# Redesigning a nanobody against the ribosomal protein bS6

Our target is the small ribosomal subunit protein bS6 from a Chloroflexota bacterium.

Target sequence: MVSTNTQIRKYEIVFISNPEITDQEIEELVKIVSKEINDLSGTIIKTDIWGLKKLSYPIKKFREGNYVLIEFDILPSSISQLNKTVESNETIIRSLITKIS

Starting nanobody: QVQLQESGGGLVQAGGSLRLSCAASGSDFGFDMMGWYRQAPGKLRELVAAILLFGSTRYADSVKGRFTISRDNAKNTVYLQMNSLKAEDTAVYYCNALDFSDSNPGPYWGQGTQVTVSS

Co-folded model of the target and the binder:
């Protein structure tokens, strides 16, 4: 029997970073998150850096943040570890990992 | 409680146009990101378009120049204007919203609306 956790699924992560970092630091942050996905045997499909945008409500007292969206494939069992890595990063002020399929 | 309701789907001939609407309720501060995804039978759900609260947009390459996403923040409603429709645009279209101000930011999904493009 094949459980649903043994099949690769499509996911999306949206994360918002500290507004005070540079474009180079945003790219490095994307590399860090992408490397974790790859280390967990995931595959990056698309990376979309939206840049600095206003927030609907202050997050950690910031009224702006740098938005990044990454689409990727990964085993569902790896999401907990990915989320831990993302949540432990001091520069990421908010994130959400969404199962797309 | 957050609720999303899509409307505007239907049957249309290739080359035609449709406008989808998605009304959202249950958020005090509006949604930071709203968007449209679609899923054709036997295919994975894919992003079509997304829009941030203050108007920044992104589109899938397959729909650029043909589809336009917009939002009315006062009504918590997102729209998808679909022009020059092709058979490959046939899918169930789902509205999606994220609210990062909420302790449970989402994702919130609508029930979907069918778009069928006939040749």
């Amino acid at each position: 029997m094949v459980s649903t956790n043994t099949q690769i699924r499509k996911y999306e992560i949206v994360f918002i970073s500290n507004p005070e970092i540079t474009d180079q630091e945003i790219e490095e942050l994307v590399k860090i998150v992408s490397k974790e996905i790859n280390d967990l045997s995931g595959t990056i499909i698309k990376t979309d850096i939206w840049g600095l945008k206003k927030l609907s409500y202050p997050i950690k007292k910031f009224r702006e943040g740098n938005y990044v969206l990454i689409e990727f494939d990964i085993l569902p069992s790896s999401i907990s570890q990915l989320n831990k890595t993302v949540e432990s990063n001091e520069t990421i002020i908010r994130s959400l990992i969404t199962k797309i399929s | 409680q957050v609720q999303l309701q899509e409307s505007g789907g239907g049957l249309v001939q290739a080359g035609g146009s449709l406008r989808l609407s998605c009304a959202a309720s249950g958020s005090d501060f509006g949604f930071d990101m709203m968007g449209w995804y679609r899923q054709a039978p036997g295919k994975l759900r894919e992003l079509v378009a997304a829009i941030l609260l203050f108007g920044s947009t992104r589109y899938a390459d397959s729909v650029k120049g043909r589809f336009t996403i917009s939002r009315d923040n006062a009504k918590n409603t997102v729209y998808l204007q679909m022009n020059s429709l092709k058979a490959e645009d046939t899918a169930v279209y789902y509205c999606n919203a994220l609210d990062f101000s909420d302790s449970n930011p989402g994702p919130y999904w609508g029930q979907g609306t069918q778009v069928t493009v006939s040749s």

Everything I show, structures and outcomes alike, is computed from modelled complexes and not measured; residues are numbered straight along each chain.

## Arg58Leu, Phe100Trp and Pro105Leu

We assess binding to the target for the mutant carrying Arg58Leu, Phe100Trp and Pro105Leu together; it is predicted to bind far more weakly than the starting nanobody, which remains the working design. In that design, Arg58 in CDR2 forms a salt bridge with the target's Asp48 and packs on its Trp50. In CDR3, Phe100 packs among the target's Val14, Ile16 and Leu96, while Pro105 makes only slight contact with Leu96. The mutant has no reliable modelled pose, so its new contacts can't be read. Losing the charge at 58 may hurt, but three mutations came together and none can be singled out.

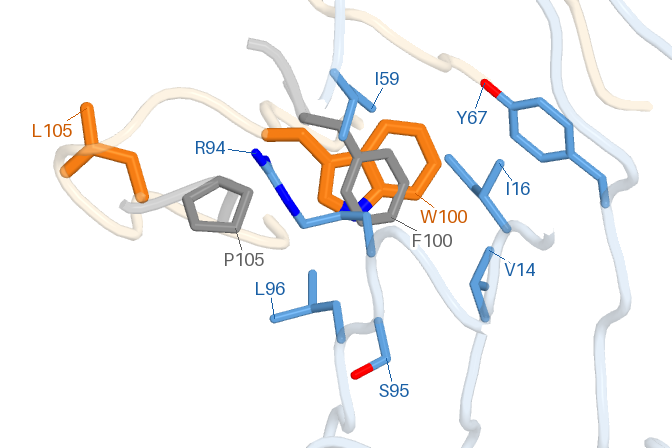
Phe100Trp and Pro105Leu near target residues Val14, Ile16, Ile59, Tyr67, Arg94, Ser95 and Leu96, with the old side chains gray, the new ones orange and the target blue. Each close-up shows one of several predicted models, with close polar atoms joined by dashes; a bond that most other predictions lack is treated as absent in the text.

## Arg58His

Flagging Arg58His: probably looser than the working design, by prediction, so we don't carry it forward. This is the CDR2 arginine again, now changed alone. Its side chain pairs with the target's Asp48 and also hydrogen-bonds to the backbone of Ile49. His58 keeps to Trp50, packing on it and hydrogen-bonding to it, but the contacts with Asp48 and Ile49 are gone. The likely reason is that histidine, smaller and mostly uncharged at neutral pH, is a poor replacement for arginine beside an acidic residue.

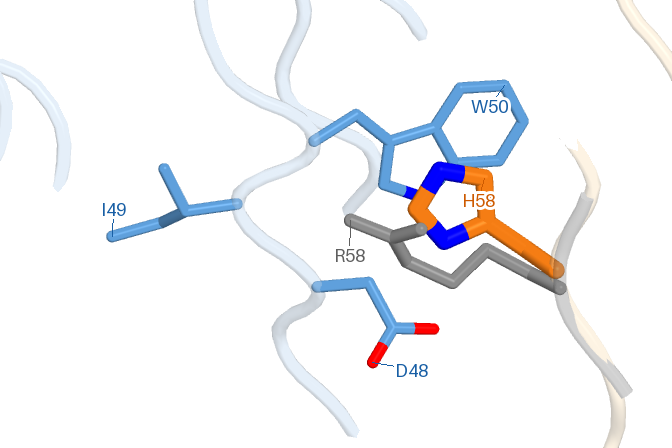
Arg58His beside target residues Asp48, Ile49 and Trp50.

## Leu52Met, Arg58Ile and Pro107Met

The mutant with Leu52Met, Arg58Ile and Pro107Met is expected to lose affinity for the target, and the working design stays. Leu52, in CDR2, packs on the target's Trp50, Lys53 and Tyr67; Met52 keeps the two aromatic residues but not Lys53. Ile58 still packs on Asp48 and Trp50, without the salt bridge or the hydrogen bond. In CDR3, Met107 packs on Thr98 just as Pro107 does. The missing charge at 58 is a plausible cause, since isoleucine can't pair with Asp48, though the three mutations aren't separated.

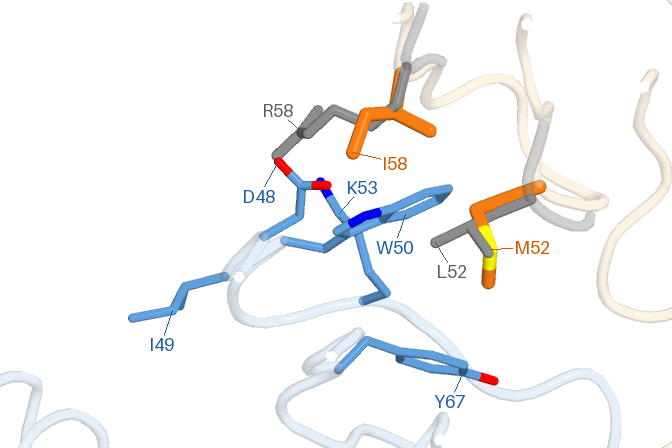
Leu52Met and Arg58Ile with target residues Asp48, Ile49, Trp50, Lys53 and Tyr67.

## Pro105Phe

The Pro105Phe mutant is built from the working design. Toward the target it is predicted to be neither stronger nor weaker, and it isn't carried forward. Pro105 sits in CDR3 and only grazes the target's Leu96. Phe105 finds no lasting contact of its own in this model. Elsewhere, the binder's Asp32 loses its hydrogen bond to the backbone of the target's Ser56, and Arg45 no longer packs on Ile100. Those losses would suggest a weaker binder, so the contacts don't explain the level result.

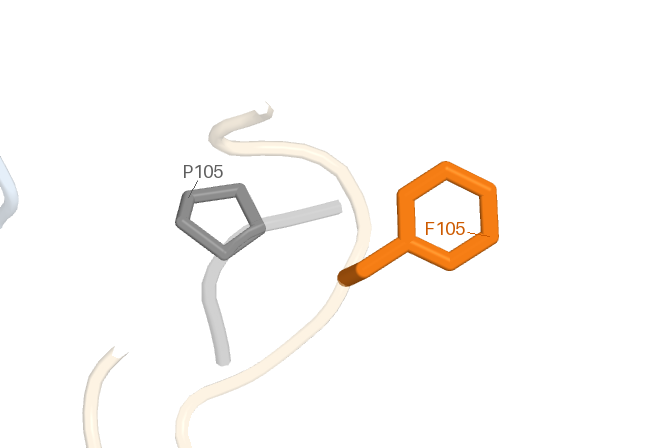
Pro105Phe, with the old binder laid onto the new pose and no target residue close enough to be drawn.

## Leu98Gly

Scored: Leu98Gly. Verdict: a large predicted loss, and the working design stands. Leu98 is in CDR3, where it packs on the target's Val14 and Leu96. With glycine there, the model settles on no trustworthy pose, so we have no new contacts to compare. Glycine has no side chain to fill that space, which probably costs the hydrophobic packing.

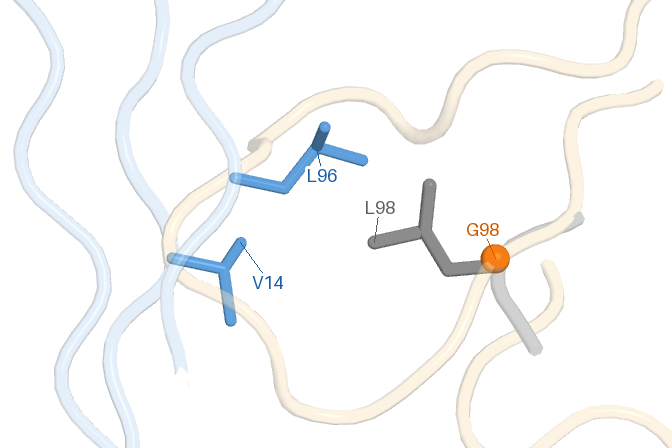
Leu98Gly laid onto the earlier design's pose, near target residues Val14 and Leu96.

## Gly30Pro

We assess binding to the target for the Gly30Pro mutant; it is predicted to bind about as strongly as the working design, which we keep. Gly30, in CDR1, lies at the margin, just brushing the target's Ser56, and Pro30 has no stable contact at all. Other residues shift: the binder's Asp102 gains a salt bridge with the target's Arg94, while Asp32 loses its hydrogen bond to the backbone of Ser56 and Phe100 stops packing on Ser95. These gains and losses may roughly cancel.

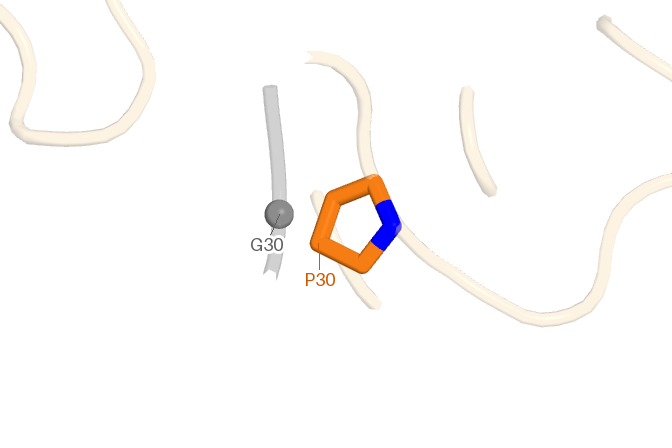
Gly30Pro, with no target residue close enough to be drawn.

## Leu52Arg

Flagging Leu52Arg: probably much looser than the working design, by prediction, and so set aside. Leu52 is the CDR2 residue that packs on the target's Trp50, Lys53 and Tyr67. The arginine mutant gives no dependable pose, so we can only reason from what was there before. Arginine brings a positive charge next to the target's Lys53, and that repulsion is a likely part of the problem.

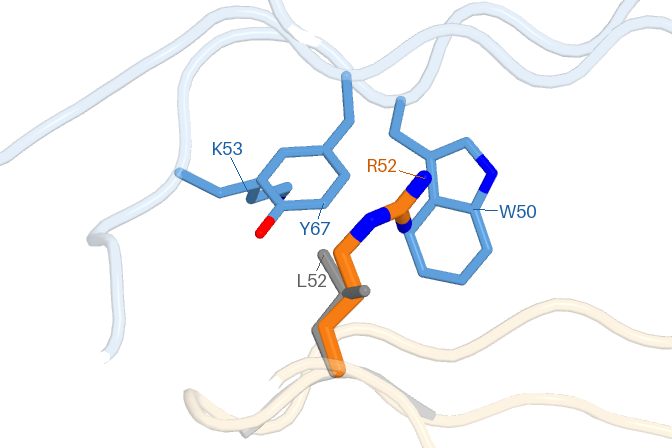
Leu52Arg laid onto the earlier design's pose, near target residues Trp50, Lys53 and Tyr67.

## Phe100Tyr

The Phe100Tyr mutant is predicted to lose a great deal of affinity for the target, so the working design is unchanged. Phe100, in CDR3, packs on the target's Val14, Ile16, Arg94, Ser95 and Leu96, and its backbone hydrogen-bonds to Arg94. No confident placement emerges for the mutant, so the fate of those contacts is unknown. Tyrosine differs from phenylalanine by one hydroxyl, and that added polarity may sit badly among hydrophobic neighbors.

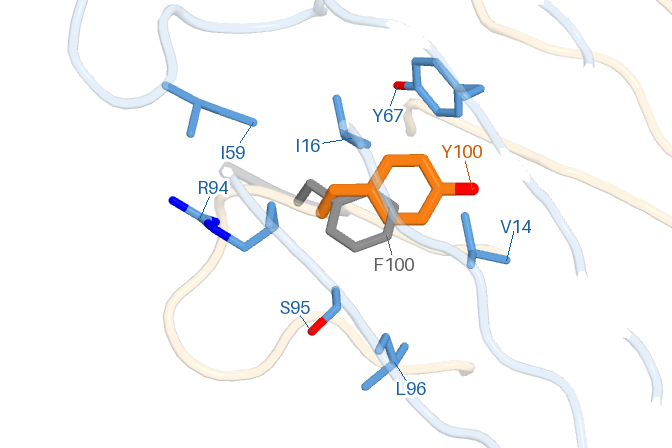
Phe100Tyr laid onto the earlier design's pose, near target residues Val14, Ile16, Ile59, Tyr67, Arg94, Ser95 and Leu96.

## Gly30Phe, Leu98Met and Ser101Arg

The next mutant is built from the working design with Gly30Phe, Leu98Met and Ser101Arg. Toward the target it is predicted to be neither stronger nor weaker, and it goes no further. In CDR1, Phe30 makes no steady contact. In CDR3, Met98 packs on the target's Val14 and Leu96, as Leu98 does, and Arg101 still packs on Tyr57 while its backbone adds a hydrogen bond there. The binder's Ser56 stops packing on the target's Trp50. Methionine is also hydrophobic, which may be why the contacts at 98 survive, but the level result belongs to the trio.

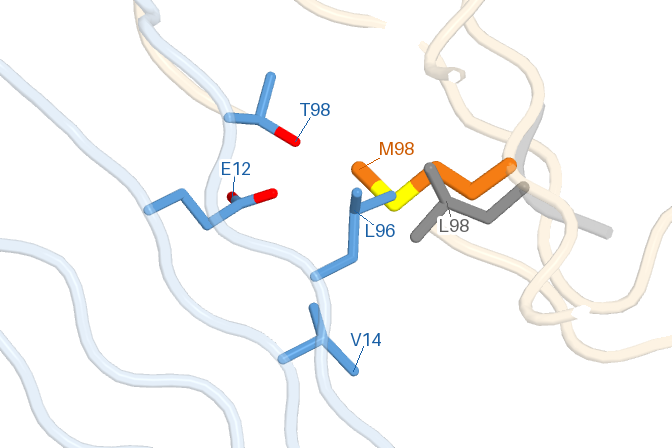
Leu98Met near target residues Glu12, Val14, Leu96 and Thr98.

## Phe54Lys

Scored: Phe54Lys. Verdict: a predicted loss, and the working design holds. The binder's Phe54, in CDR2, packs on the target's own Lys54. Once it becomes lysine, that contact disappears. Asp32 also loses its hydrogen bond to the backbone of the target's Ser56, and two packing contacts go elsewhere. The simplest inference is that two positively charged lysines repel each other.

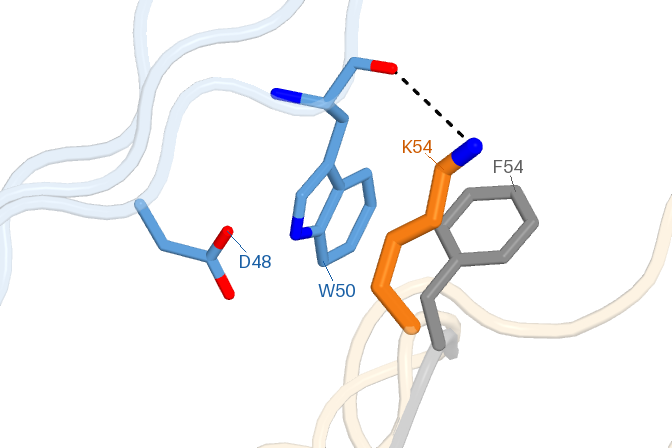
Phe54Lys, with the old binder laid onto the new pose, near target residues Asp48 and Trp50.

## Leu98Lys

We assess binding to the target for the Leu98Lys mutant; it is predicted to bind far more strongly than the working design, and it becomes the new one. We are back at the CDR3 position where leucine packs on the target's Val14 and Leu96. Lys98 still packs on Leu96, gives up the contact with Val14, and forms a salt bridge with the target's Glu12. Pairing opposite charges probably accounts for the gain, since leucine has nothing to offer that glutamate.

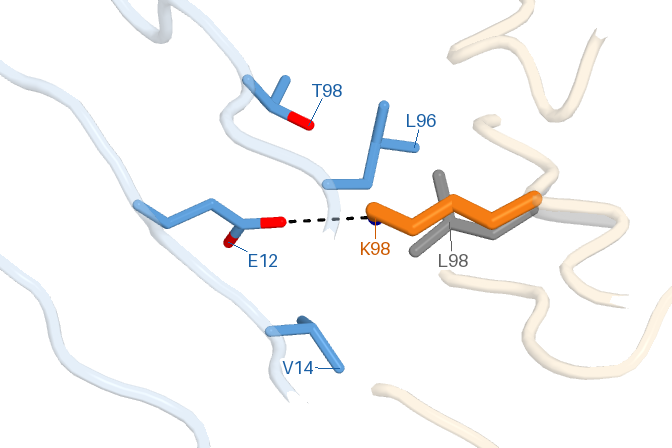
Leu98Lys near target residues Glu12, Val14, Leu96 and Thr98.

## Leu53Tyr

Flagging Leu53Tyr: probably tighter than the working design, by prediction, so it is carried forward alongside Lys98. Leu53, in CDR2, packs on the target's Ser56, and Tyr53 does the same. What changes is nearby: the binder's Asp32 now packs on Ser56 and hydrogen-bonds to the target's Tyr67. The larger aromatic side chain may help to hold this corner together, though its own listed contact is no different.

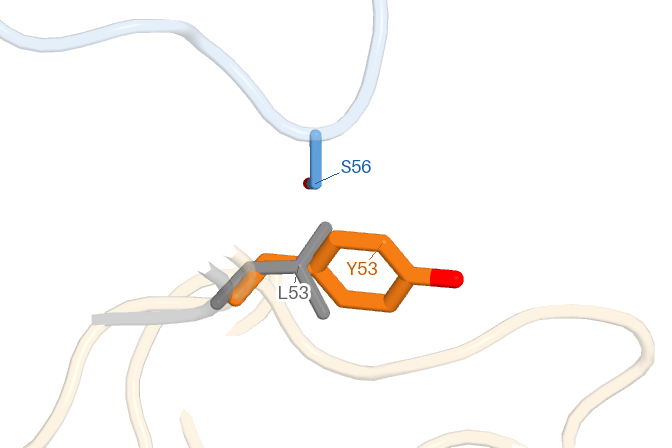
Leu53Tyr beside target residue Ser56.

## Met33Ile

The Met33Ile mutant is expected to keep the affinity of the working design, which stays as it is. Met33, in CDR1, packs on the target's Val14, Trp50 and Tyr67, and Ile33 packs on the same three. One hydrophobic side chain replaces another, which fits the unchanged prediction.

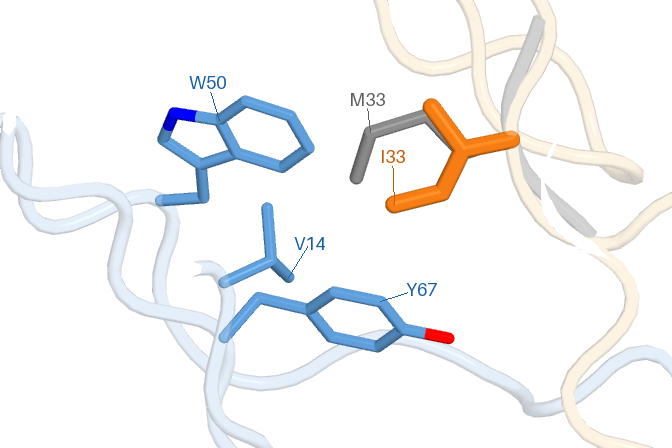
Met33Ile near target residues Val14, Trp50 and Tyr67.

## Phe100Tyr, now alongside Lys98 and Tyr53

This Phe100Tyr mutant is built from the improved working design. Toward the target it is predicted to be the weaker binder, and we don't keep it. This time there is a pose to read, and Tyr100 retains every contact Phe100 has, including the backbone hydrogen bond to the target's Arg94. The contacts at this position therefore don't explain the loss. The salt bridge between the binder's Asp102 and Arg94 does vanish, and that may contribute.

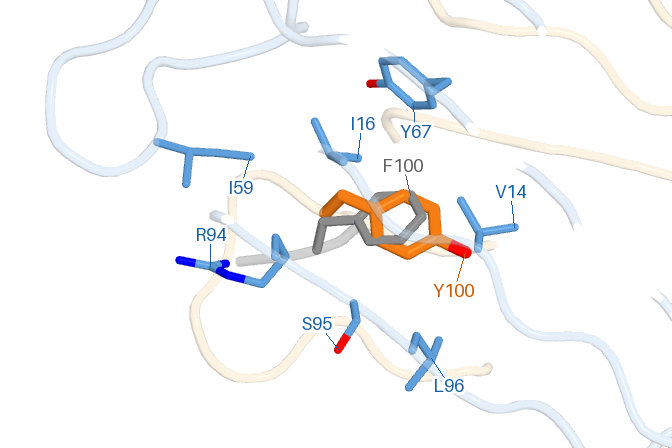
Phe100Tyr near target residues Val14, Ile16, Ile59, Tyr67, Arg94, Ser95 and Leu96.

## Phe54Pro

Scored: Phe54Pro. Verdict: a predicted loss, with the working design retained. Phe54 again gives up its packing on the target's Lys54, and Pro54 finds no lasting contact to replace it. Tyr53 picks up packing on Leu55, which evidently doesn't make up the difference in the prediction. Proline is small and has no aromatic ring, so it probably can't cover the lysine as phenylalanine does.

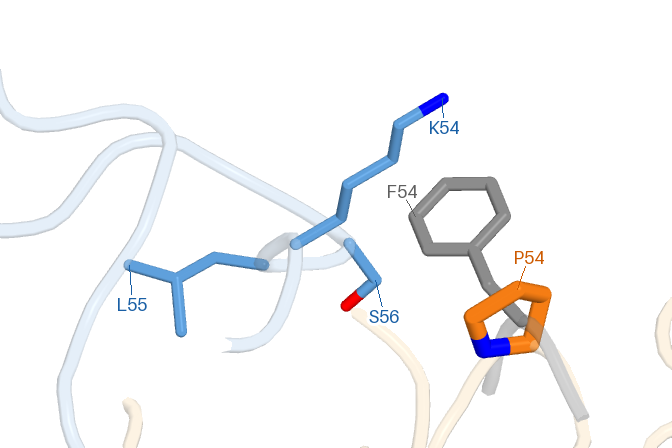
Phe54Pro near target residues Lys54, Leu55 and Ser56.

## Asp99Asn

We assess binding to the target for the Asp99Asn mutant; it is predicted to bind about as strongly as the working design, which we keep. Asp99, in CDR3, only skims the target's Ser56, and Asn99 has no steady contact. Around it, Asp32 loses its contacts with Ser56's backbone and with Tyr67, while Phe100 gains packing on Tyr67 and Ser101 gains a hydrogen bond to the backbone of Tyr57. The exchange may balance out.

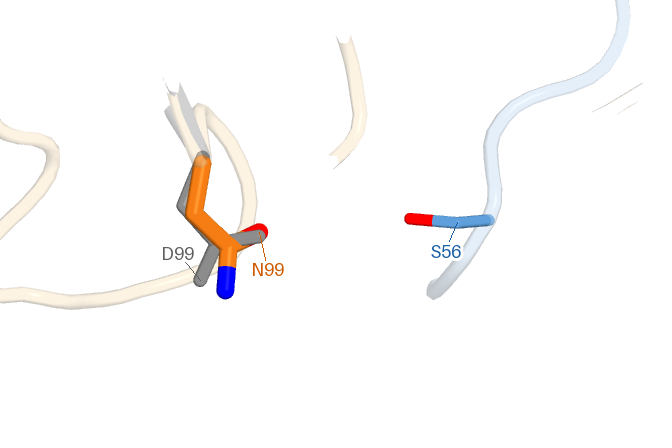
Asp99Asn beside target residue Ser56.

## Phe31Pro, Phe54Tyr and Pro105Phe

Flagging Phe31Pro, Phe54Tyr and Pro105Phe: together, probably tighter than the working design, by prediction, so all three are carried forward. In CDR1, Phe31 has no steady contact and Pro31 only touches the target's Ser56. In CDR2, Tyr54 packs on the target's Lys54, as Phe54 does. In CDR3, Phe105 now packs on Arg94 and Leu96. That extra aromatic packing may help, but the mutations aren't tested apart here, so the credit is shared.

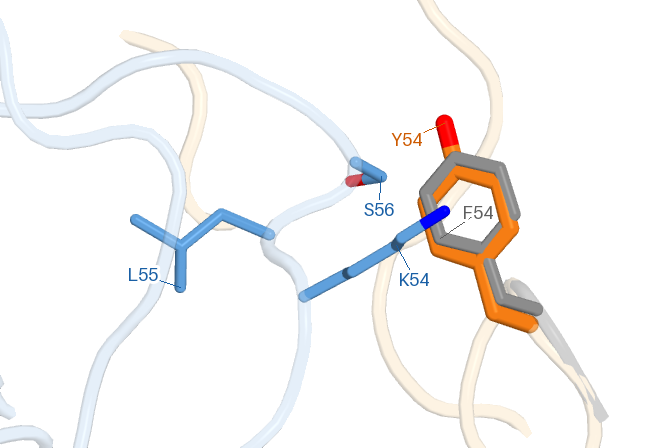
Phe54Tyr near target residues Lys54, Leu55 and Ser56.

## The final design

That last mutant is the best of the series, predicted to bind far more strongly than the starting nanobody. It carries Phe31Pro, Leu53Tyr, Phe54Tyr, Leu98Lys and Pro105Phe.

Final nanobody: QVQLQESGGGLVQAGGSLRLSCAASGSDFGPDMMGWYRQAPGKLRELVAAILYYGSTRYADSVKGRFTISRDNAKNTVYLQMNSLKAEDTAVYYCNAKDFSDSNFGPYWGQGTQVTVSS

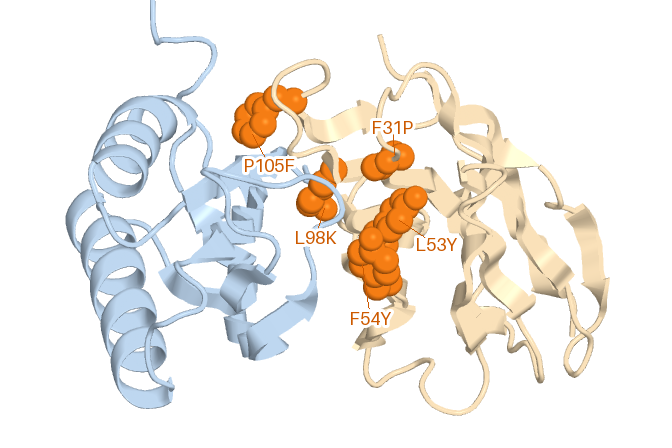
The whole final complex, with the target pale blue, the binder pale orange and the side chains that differ from the start as orange spheres.

## What this target wants from a binder

The predictions favor a binder that answers the target's charges and covers its hydrophobic patches. At position 58, keep arginine facing Asp48: histidine alone is predicted to be weaker, and leucine and isoleucine appear only in weaker combinations. At 98, lysine suits Glu12 best; glycine looks very costly, and methionine is tolerated within a trio.

At 100, keep phenylalanine. Tyrosine is predicted to lose twice, even when its own contacts survive. At 52, leucine fits against Trp50, Lys53 and Tyr67, and arginine should be avoided. At 33, either methionine or isoleucine will do.

At 54, an aromatic side chain looks right over the target's Lys54. Lysine and proline both weaken the prediction, while tyrosine is seen only within a winning trio. Tyrosine at 53 is favored on its own. Phenylalanine at 105 is neutral alone in the starting design and part of a gain later, so its value, like that of proline at 31, remains uncertain. Positions 30 and 99 sit at the edge and seem to matter little.